An isoleucine on one helix of our target, a DUF1364 domain-containing protein, faces leucine, phenylalanine and methionine side chains from an 89-residue minibinder. Charged residues flank this oily surface, and beside it a target strand pairs with a strand of the binder.

Target: MIRSKKLLAAAKDQACVNCGVRDGTIVAAHYTGLRASQLGKGTGHKPHDLAIADLCHKCHYSFDVAGGGSTFEKKIDKSEQFLFNIIKTLIRRIDQGVIKIEGTRDE

Starting binder: DVVISIRELFEIFELLFNSMSPRNRRRFFRRFLRRYKRYVKNNDFDDLDAAGDGGDPKRQTKRFFKLMARFFARRFDDGDDEFDEFFDQ

This is the structural model for those sequences.
Amino acid sequence: MIRSKKLLAAAKDQACVNCGVRDGTIVAAHYTGLRASQLGKGTGHKPHDLAIADLCHKCHYSFDVAGGGSTFEKKIDKSEQFLFNIIKTLIRRIDQGVIKIEGTRDE
Amino acid sequence: DVVISIRELFEIFELLFNSMSPRNRRRFFRRFLRRYKRYVKNNDFDDLDAAGDGGDPKRQTKRFFKLMARFFARRFDDGDDEFDEFFDQ
Repeated sequence: MIRSKKLLAAAKDQACVNCGVRDGTIVAAHYTGLRASQLGKGTGHKPHDLAIADLCHKCHYSFDVAGGGSTFEKKIDKSEQFLFNIIKTLIRRIDQGVIKIEGTRDE
Repeated sequence: DVVISIRELFEIFELLFNSMSPRNRRRFFRRFLRRYKRYVKNNDFDDLDAAGDGGDPKRQTKRFFKLMARFFARRFDDGDDEFDEFFDQ
């Protein structure tokens, strides 16, 4: 489980990974979808700070409040979209130099 | 700096993989590989050094792509070579 204010703060002034806008509303949004318990959320714990996506207010709202739709399949689609946005954000954090991967072995 | 071990990274990849249906795992991974290809093209790596400098963010980003690609390729069913094609080029 990784918790880091630096991971969250690095969202400042970035483009939304979902829509690409740079409107000053970008925050590091934690994953709260159907599978959040598998990413460390549950029993009173916050999700893993690696399970974040740099989202503008509009995109963040669409994942949180819209609930991903009225059906289980629509909720799954939204959850998977968020997961890809997590990957984009991790790539960004590594490219920013905020995350370093230990070791150099290429396997 | 936030330092993550390869084991911790693979734990995250495992959770992501298990959070998707089999069909969506392939779609997700294809999107990921296209992003990796663009990243390599746009950054003009001279070569893949074996001595490795772990401090360079661009080399670190390339390592992330390679580790994730290998993780996902190892998790797909036997006989599925779709993603090995990417690495054969």

Every structure and every change in binding here is computed, not measured. Substitutions are always in the binder, and each design is compared with the template, the best design so far.

Q: V3 rests on target E102, R31 lies against target F84 near K88, R63 grazes the target's T104–D106 loop, and R70 has no steady partner. With V3Q, R31V, R63T and R70N, is binding more or less avid?

A: Less avid, the model predicts. Q3 and V31 keep their packing partners, T63 only brushes target T104, and binder D1 loses its salt bridge to target K6. No single substitution can be blamed.

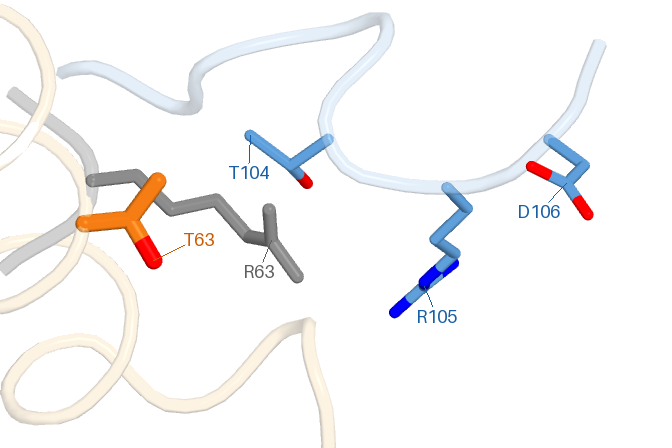
R63T beside target T104, R105 and D106, with the old side chain gray, the new one orange and target residues blue. Only one of the repeated predictions is pictured each time, with dashes for its possible hydrogen bonds; the text follows the consensus of the predictions, so the two can differ.

Q: I4, on the binder's strand, packs against target I2, L50, I99 and I101, while F32 skims target F84 and I87. Do I4V and F32L make a worse binder?

A: No, predicted binding is about the same. The shorter V4 gives up target I2 and I101 but keeps the strand's backbone hydrogen bonds, and L32 settles against target F84 and I87. Gains and losses may cancel.

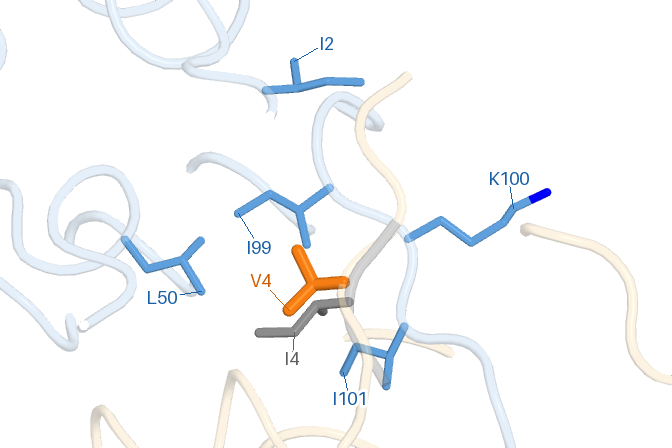
I4V with target I2, L50, I99, K100 and I101.

Q: D1 forms salt bridges with target K6 and K100, and P57 sits on target D95 and G97. Are D1Q and P57L a gain-of-affinity pair?

A: No, computed affinity is essentially unchanged. Neutral Q1 trades the salt bridges for a hydrogen bond to the backbone of target G97, and L57 makes only glancing contact. Those bridges seem dispensable, as exposed ones often are.

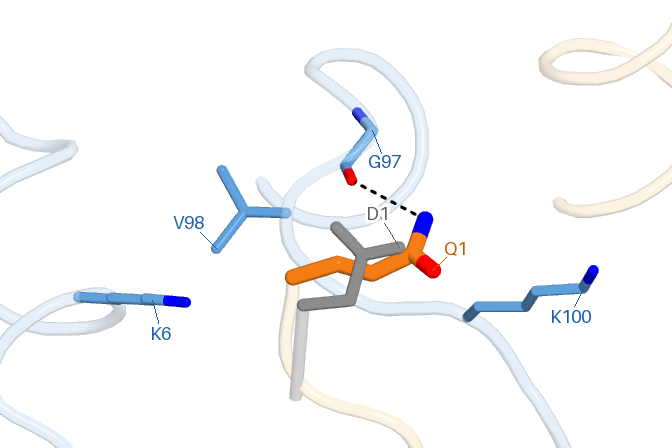
D1Q with target K6, G97, V98 and K100.

Q: F64, on the binder's fourth helix, nestles among target I87, L90, I91, I94 and I101. Is binding preserved with F64L?

A: No, it is predicted to fall. L64 keeps the other partners but no longer reaches target I87. Leucine is also hydrophobic, so the likely problem is size: the ring fills this hollow better.

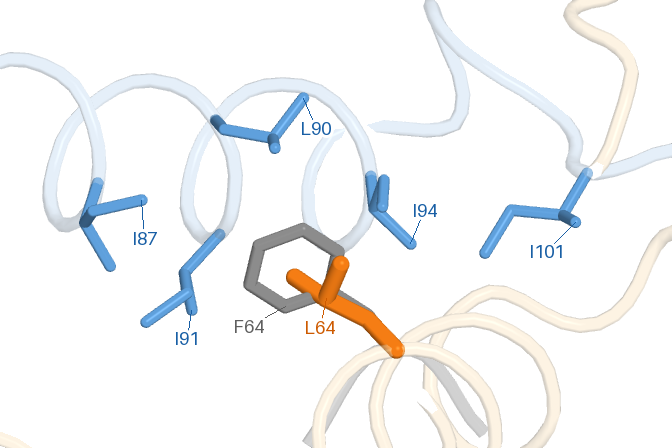
F64L among target I87, L90, I91, I94 and I101.

Q: I4 lies against target I2, L50, I99 and I101, and K66 pairs with target D106. I4V plus K66R: good idea or bad idea?

A: Good idea by the model: affinity rises, and this becomes the template. V4 lets go of target I101, which binder L9 picks up, and binder F28 gains target L83. R66 has no steady partner. Since I4V brought no gain alongside F32L, these contacts don't really explain the improvement.

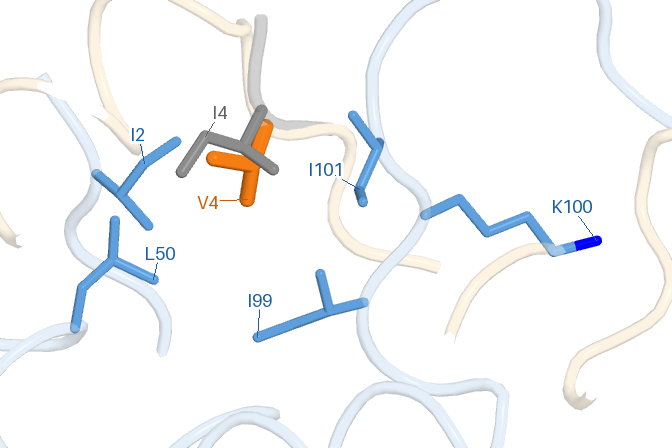
I4V beside target I2, L50, I99, K100 and I101.

Q: In the new template, M20 touches target L83 and F65 touches target I91. What happens with M20R and F65M?

A: Predicted binding decreases. R20 leaves target L83 and brings positive charge close to target R35, while M65 hardly reaches target I91. Repulsion and lost packing could both contribute.

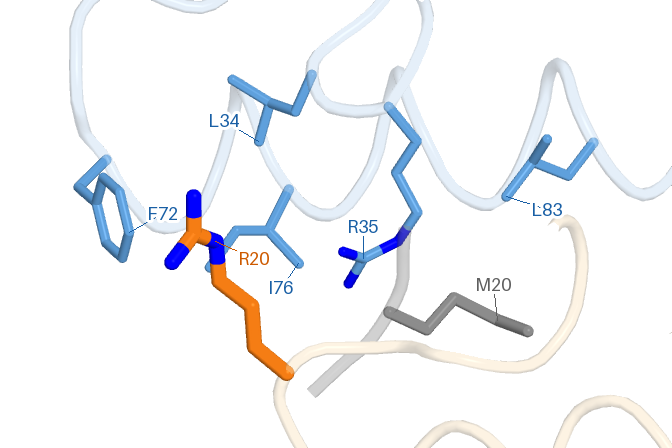
M20R with target L34, R35, F72, I76 and L83.

Q: V3 leans on target E102, and G55 just brushes target K100. Does the V3I, G55A design bind more or less avidly?

A: About equally, as modelled. Both new residues do what the old ones did, so the extra carbons probably find little to bury.

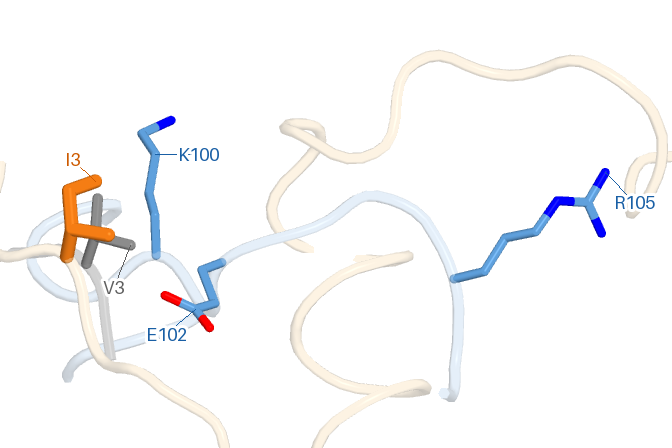
V3I with target K100, E102 and R105.

Q: D1 pairs with target K100, I6 grazes target I101 and E102, F10 has no steady contact, and T61 skims target I91, I94 and D95. Is this a worse binder after D1Q, I6V, F10E and T61V?

A: No, it is predicted to bind better, and all four carry forward. Q1 hydrogen-bonds to the backbone of target G97. V6 makes a backbone hydrogen bond with target E102 and packs against R105, which also forms a salt bridge with binder E10. V61, with a methyl in place of threonine's hydroxyl, sits snugly on target I91, I94 and D95. Each may help, though none is isolated.

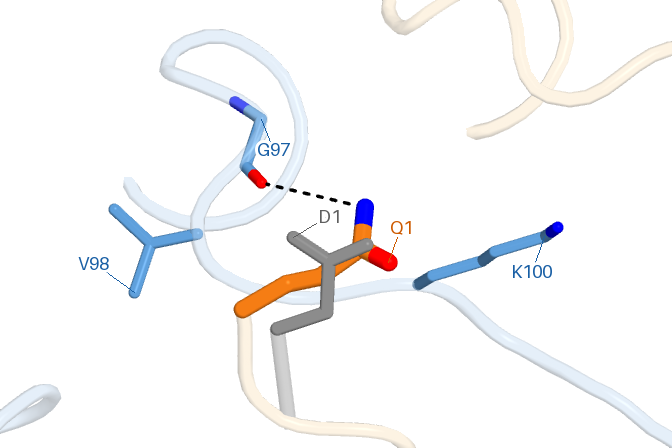
D1Q with target G97, V98 and K100.

Q: R31 hydrogen-bonds to target Q81 and lies on F84 near K88, while R74 sits close to the like-charged target R105. Do R31N and R74E gain affinity?

A: No, predicted affinity holds level. N31 stays on target F84 without the Q81 bond, and E74 forms a salt bridge with target R105. Better charge matching evidently doesn't guarantee a gain.

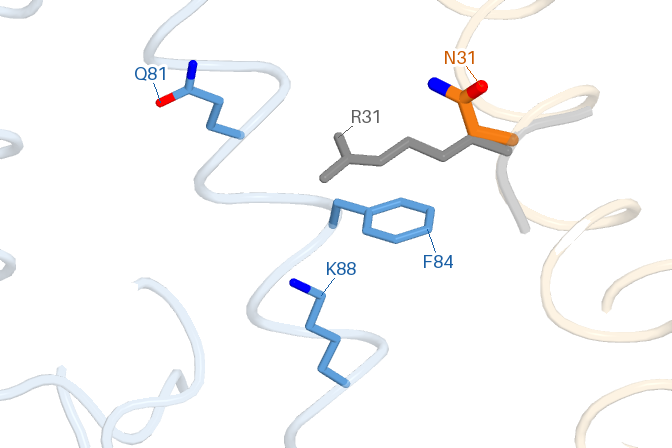
R31N with target Q81, F84 and K88.

Q: E10 pairs with target R105, L15 touches target L39, L16 covers target L83 and I87, and N24 hydrogen-bonds to target E80. Is binding preserved after E10R, L15R, L16H and N24L?

A: No, the model has it reduced. R10 switches to target D106, H16 keeps target L83 and gains R35 but loses I87, and R15 and L24 make only faint contact. Polar groups on oily surface, and a leucine facing an acid, are plausible costs.

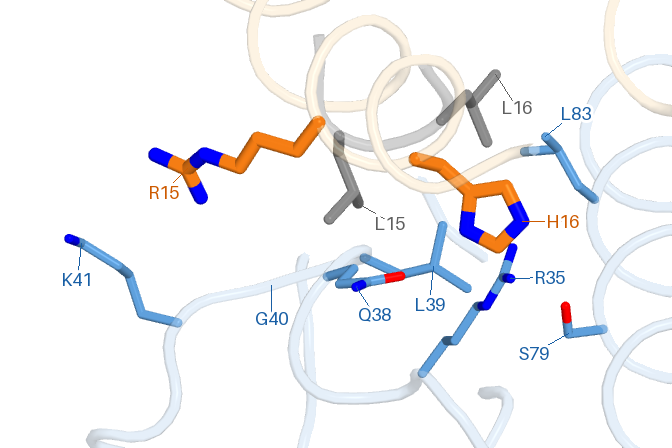
L16H and L15R with target R35, Q38, L39, G40, K41, S79 and L83.

Q: N24, on the binder's second helix, rests against target E80 and hydrogen-bonds to it. Is N24R a good or bad idea?

A: A good one, with higher predicted affinity, and it joins the template. R24 forms salt bridges with target E73, D77 and E80 and packs against I76. A long, positive side chain appears well matched to this acidic cluster, most of which asparagine cannot reach.

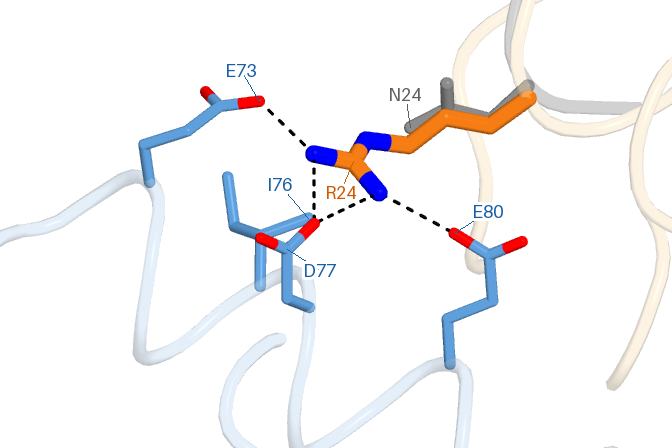
N24R with target E73, I76, D77 and E80.

Q: Binder R31 and R35 lie on target F84 near K88, F32 touches target I87, and R74 is near target R105. What if we introduce R31F, F32L, R35D and R74E?

A: Computed binding decreases. None of the new residues holds a steady contact. Like-charge pairings disappear, but so does packing on target F84 and I87, which probably matters more.

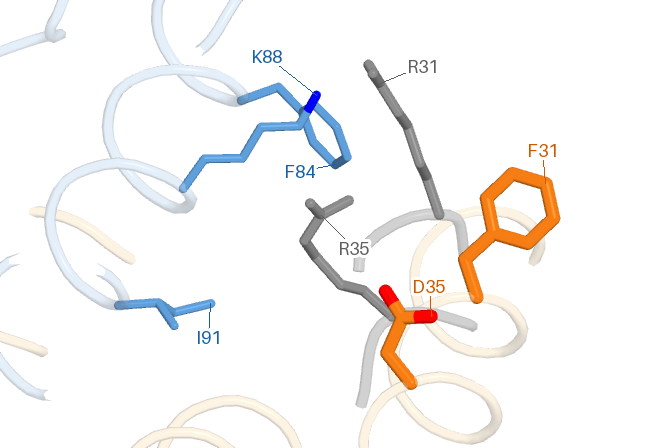
Binder R35D and R31F with target F84, K88 and I91.

Q: E8 touches target I2. L16, F64 and M68 converge on target I87, with L16 also on L83 and F64 on L90, I91 and I94. Do E8T, L16K, F64L and M68P give more or less avid binding?

A: Far less avid, in the prediction. The model cannot place this binder reliably, so its contacts are unknown. A charge in the oily patch, a smaller residue at 64 and a helix-breaking proline could each do harm.

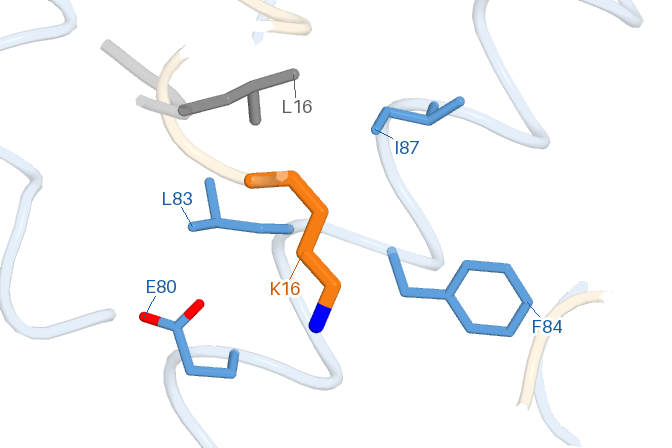
L16K with target E80, L83, F84 and I87.

Q: P22 makes no lasting contact, and F64 sits among target I87, L90, I91 and I94. Is the binder worse after P22K and F64L?

A: Yes, predicted binding is worse. K22 finds no partner, and L64 again falls short of target I87. That echoes F64L alone, making it the likelier cause.

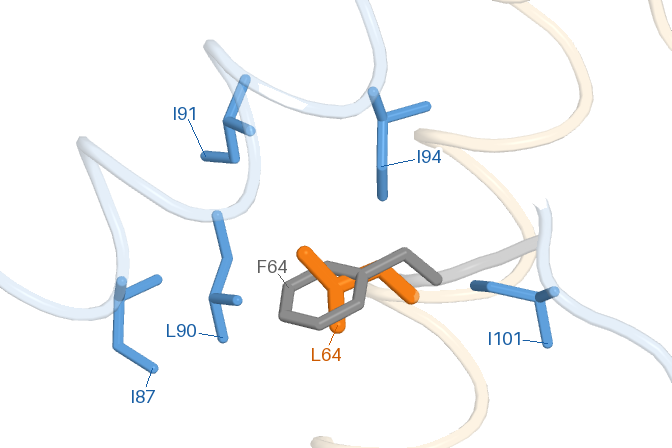
F64L with target I87, L90, I91 and I94.

Q: Binder R35 packs against target F84 and K88, despite sharing the lysine's charge. Is R35L a gain-of-affinity substitution?

A: No, modelled affinity is about the same. L35 keeps target F84 and leaves K88. This position seems not to need a charge if it still covers the ring.

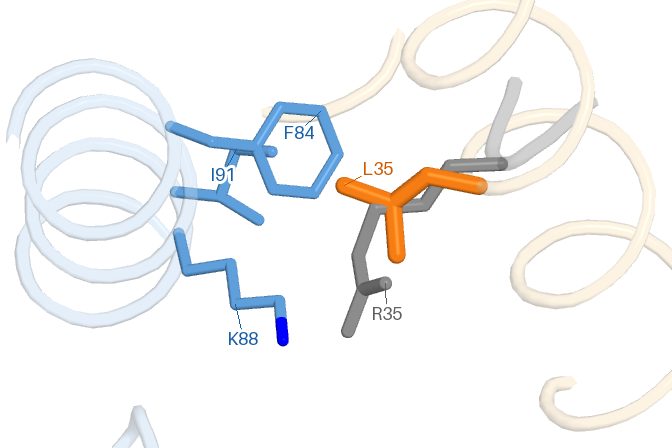
Binder R35L with target F84, K88 and I91.

Q: R31 also lies across target F84, close to K88. Is binding preserved with R31D?

A: No, it is expected to drop. D31 has no steady contact, even with the target lysine, and binder F28 loses target I87. Asparagine kept the F84 contact in a design that held level, so length alone is an unlikely explanation; a carboxylate may be unwelcome beside the ring.

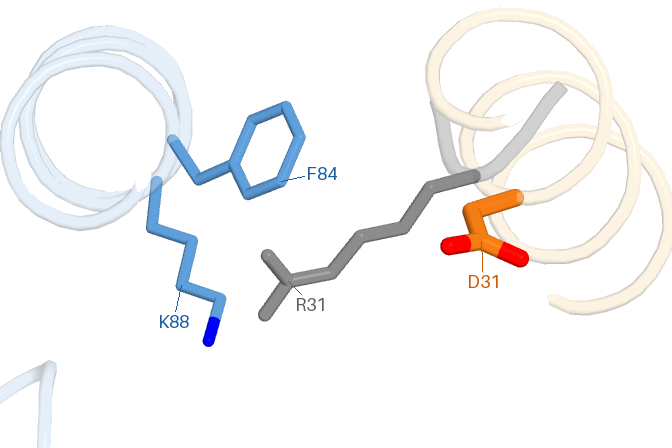
R31D with target F84 and K88.

Q: E8 rests on target I2, and R70 grazes target D106. E8D with R70I: good idea or bad?

A: Neither, as predicted binding holds steady. D8 keeps target I2 and I70 packs against target R105, while binder V4 loses target I2. These positions look fairly tolerant.

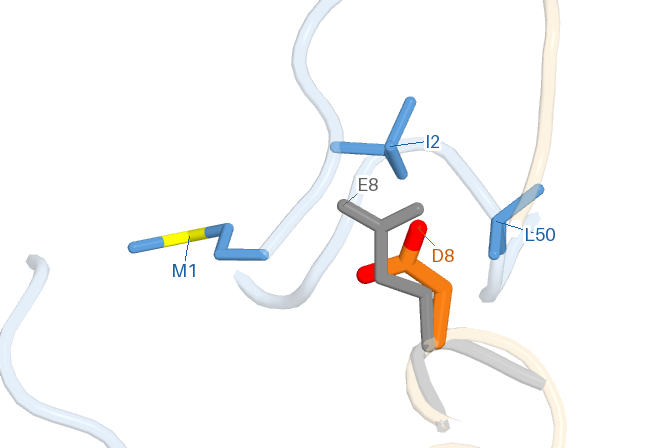
E8D with target M1, I2 and L50.

Q: L9 touches target I101, and F28 spans target L83, F84 and I87. What happens to binding with L9M and F28A?

A: The model predicts a decrease. M9 keeps target I101, but A28 holds none of the ring's contacts. The gap left over the oily patch is the probable cause, though F28A is not tested alone.

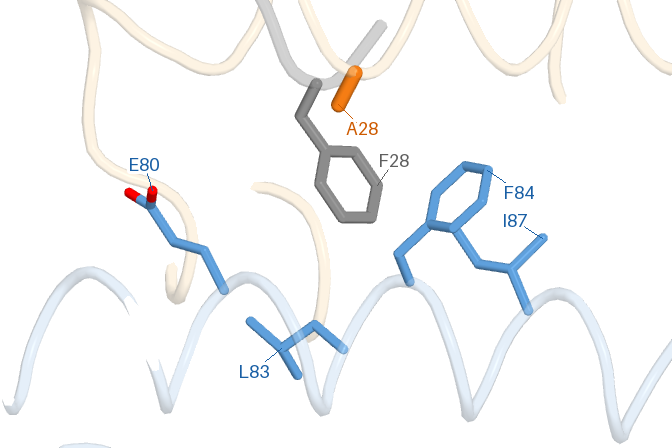
F28A with target E80, L83, F84 and I87.

The best design overall carries D1Q, I4V, I6V, F10E, N24R, T61V and K66R. It is predicted to bind far better than the start, with a confidently modelled interface.

Final binder: QVVVSVRELEEIFELLFNSMSPRRRRRFFRRFLRRYKRYVKNNDFDDLDAAGDGGDPKRQVKRFFRLMARFFARRFDDGDDEFDEFFDQ

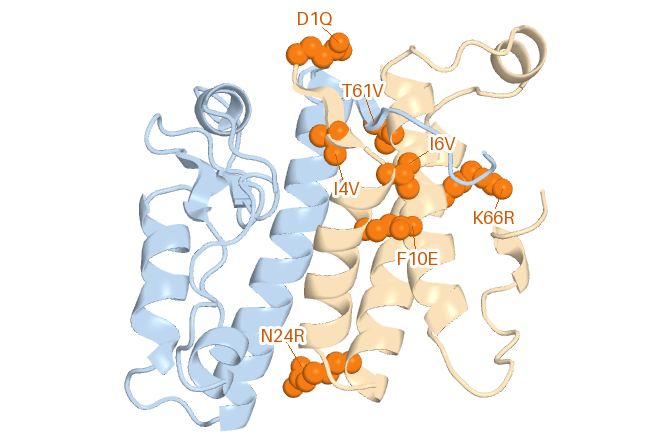
The final complex, with the target pale blue, the binder pale orange and side chains that differ from the start as orange spheres.

So what does this target want? The predictions favor covering its helical face, L83, F84, I87, L90, I91 and I94, with hydrophobic side chains. The clearest case is binder F64, where leucine falls short. Evidence from combined substitutions also supports F28, L16, V61, F65 and M68.

Around that core, they favor arginine at binder position 24, facing target E73, D77 and E80, and side chains at binder positions 31 and 35 that stay on target F84. The best design also pairs its strand's backbone with target V98, K100 and E102, and sets binder E10 against target R105.

The predictions argue against shrinking the central rings, putting aspartate at binder position 31 and, less certainly, placing charge in the oily patch or proline in the fourth helix. Relieving a like-charge pairing seems a poor trade when it costs packing.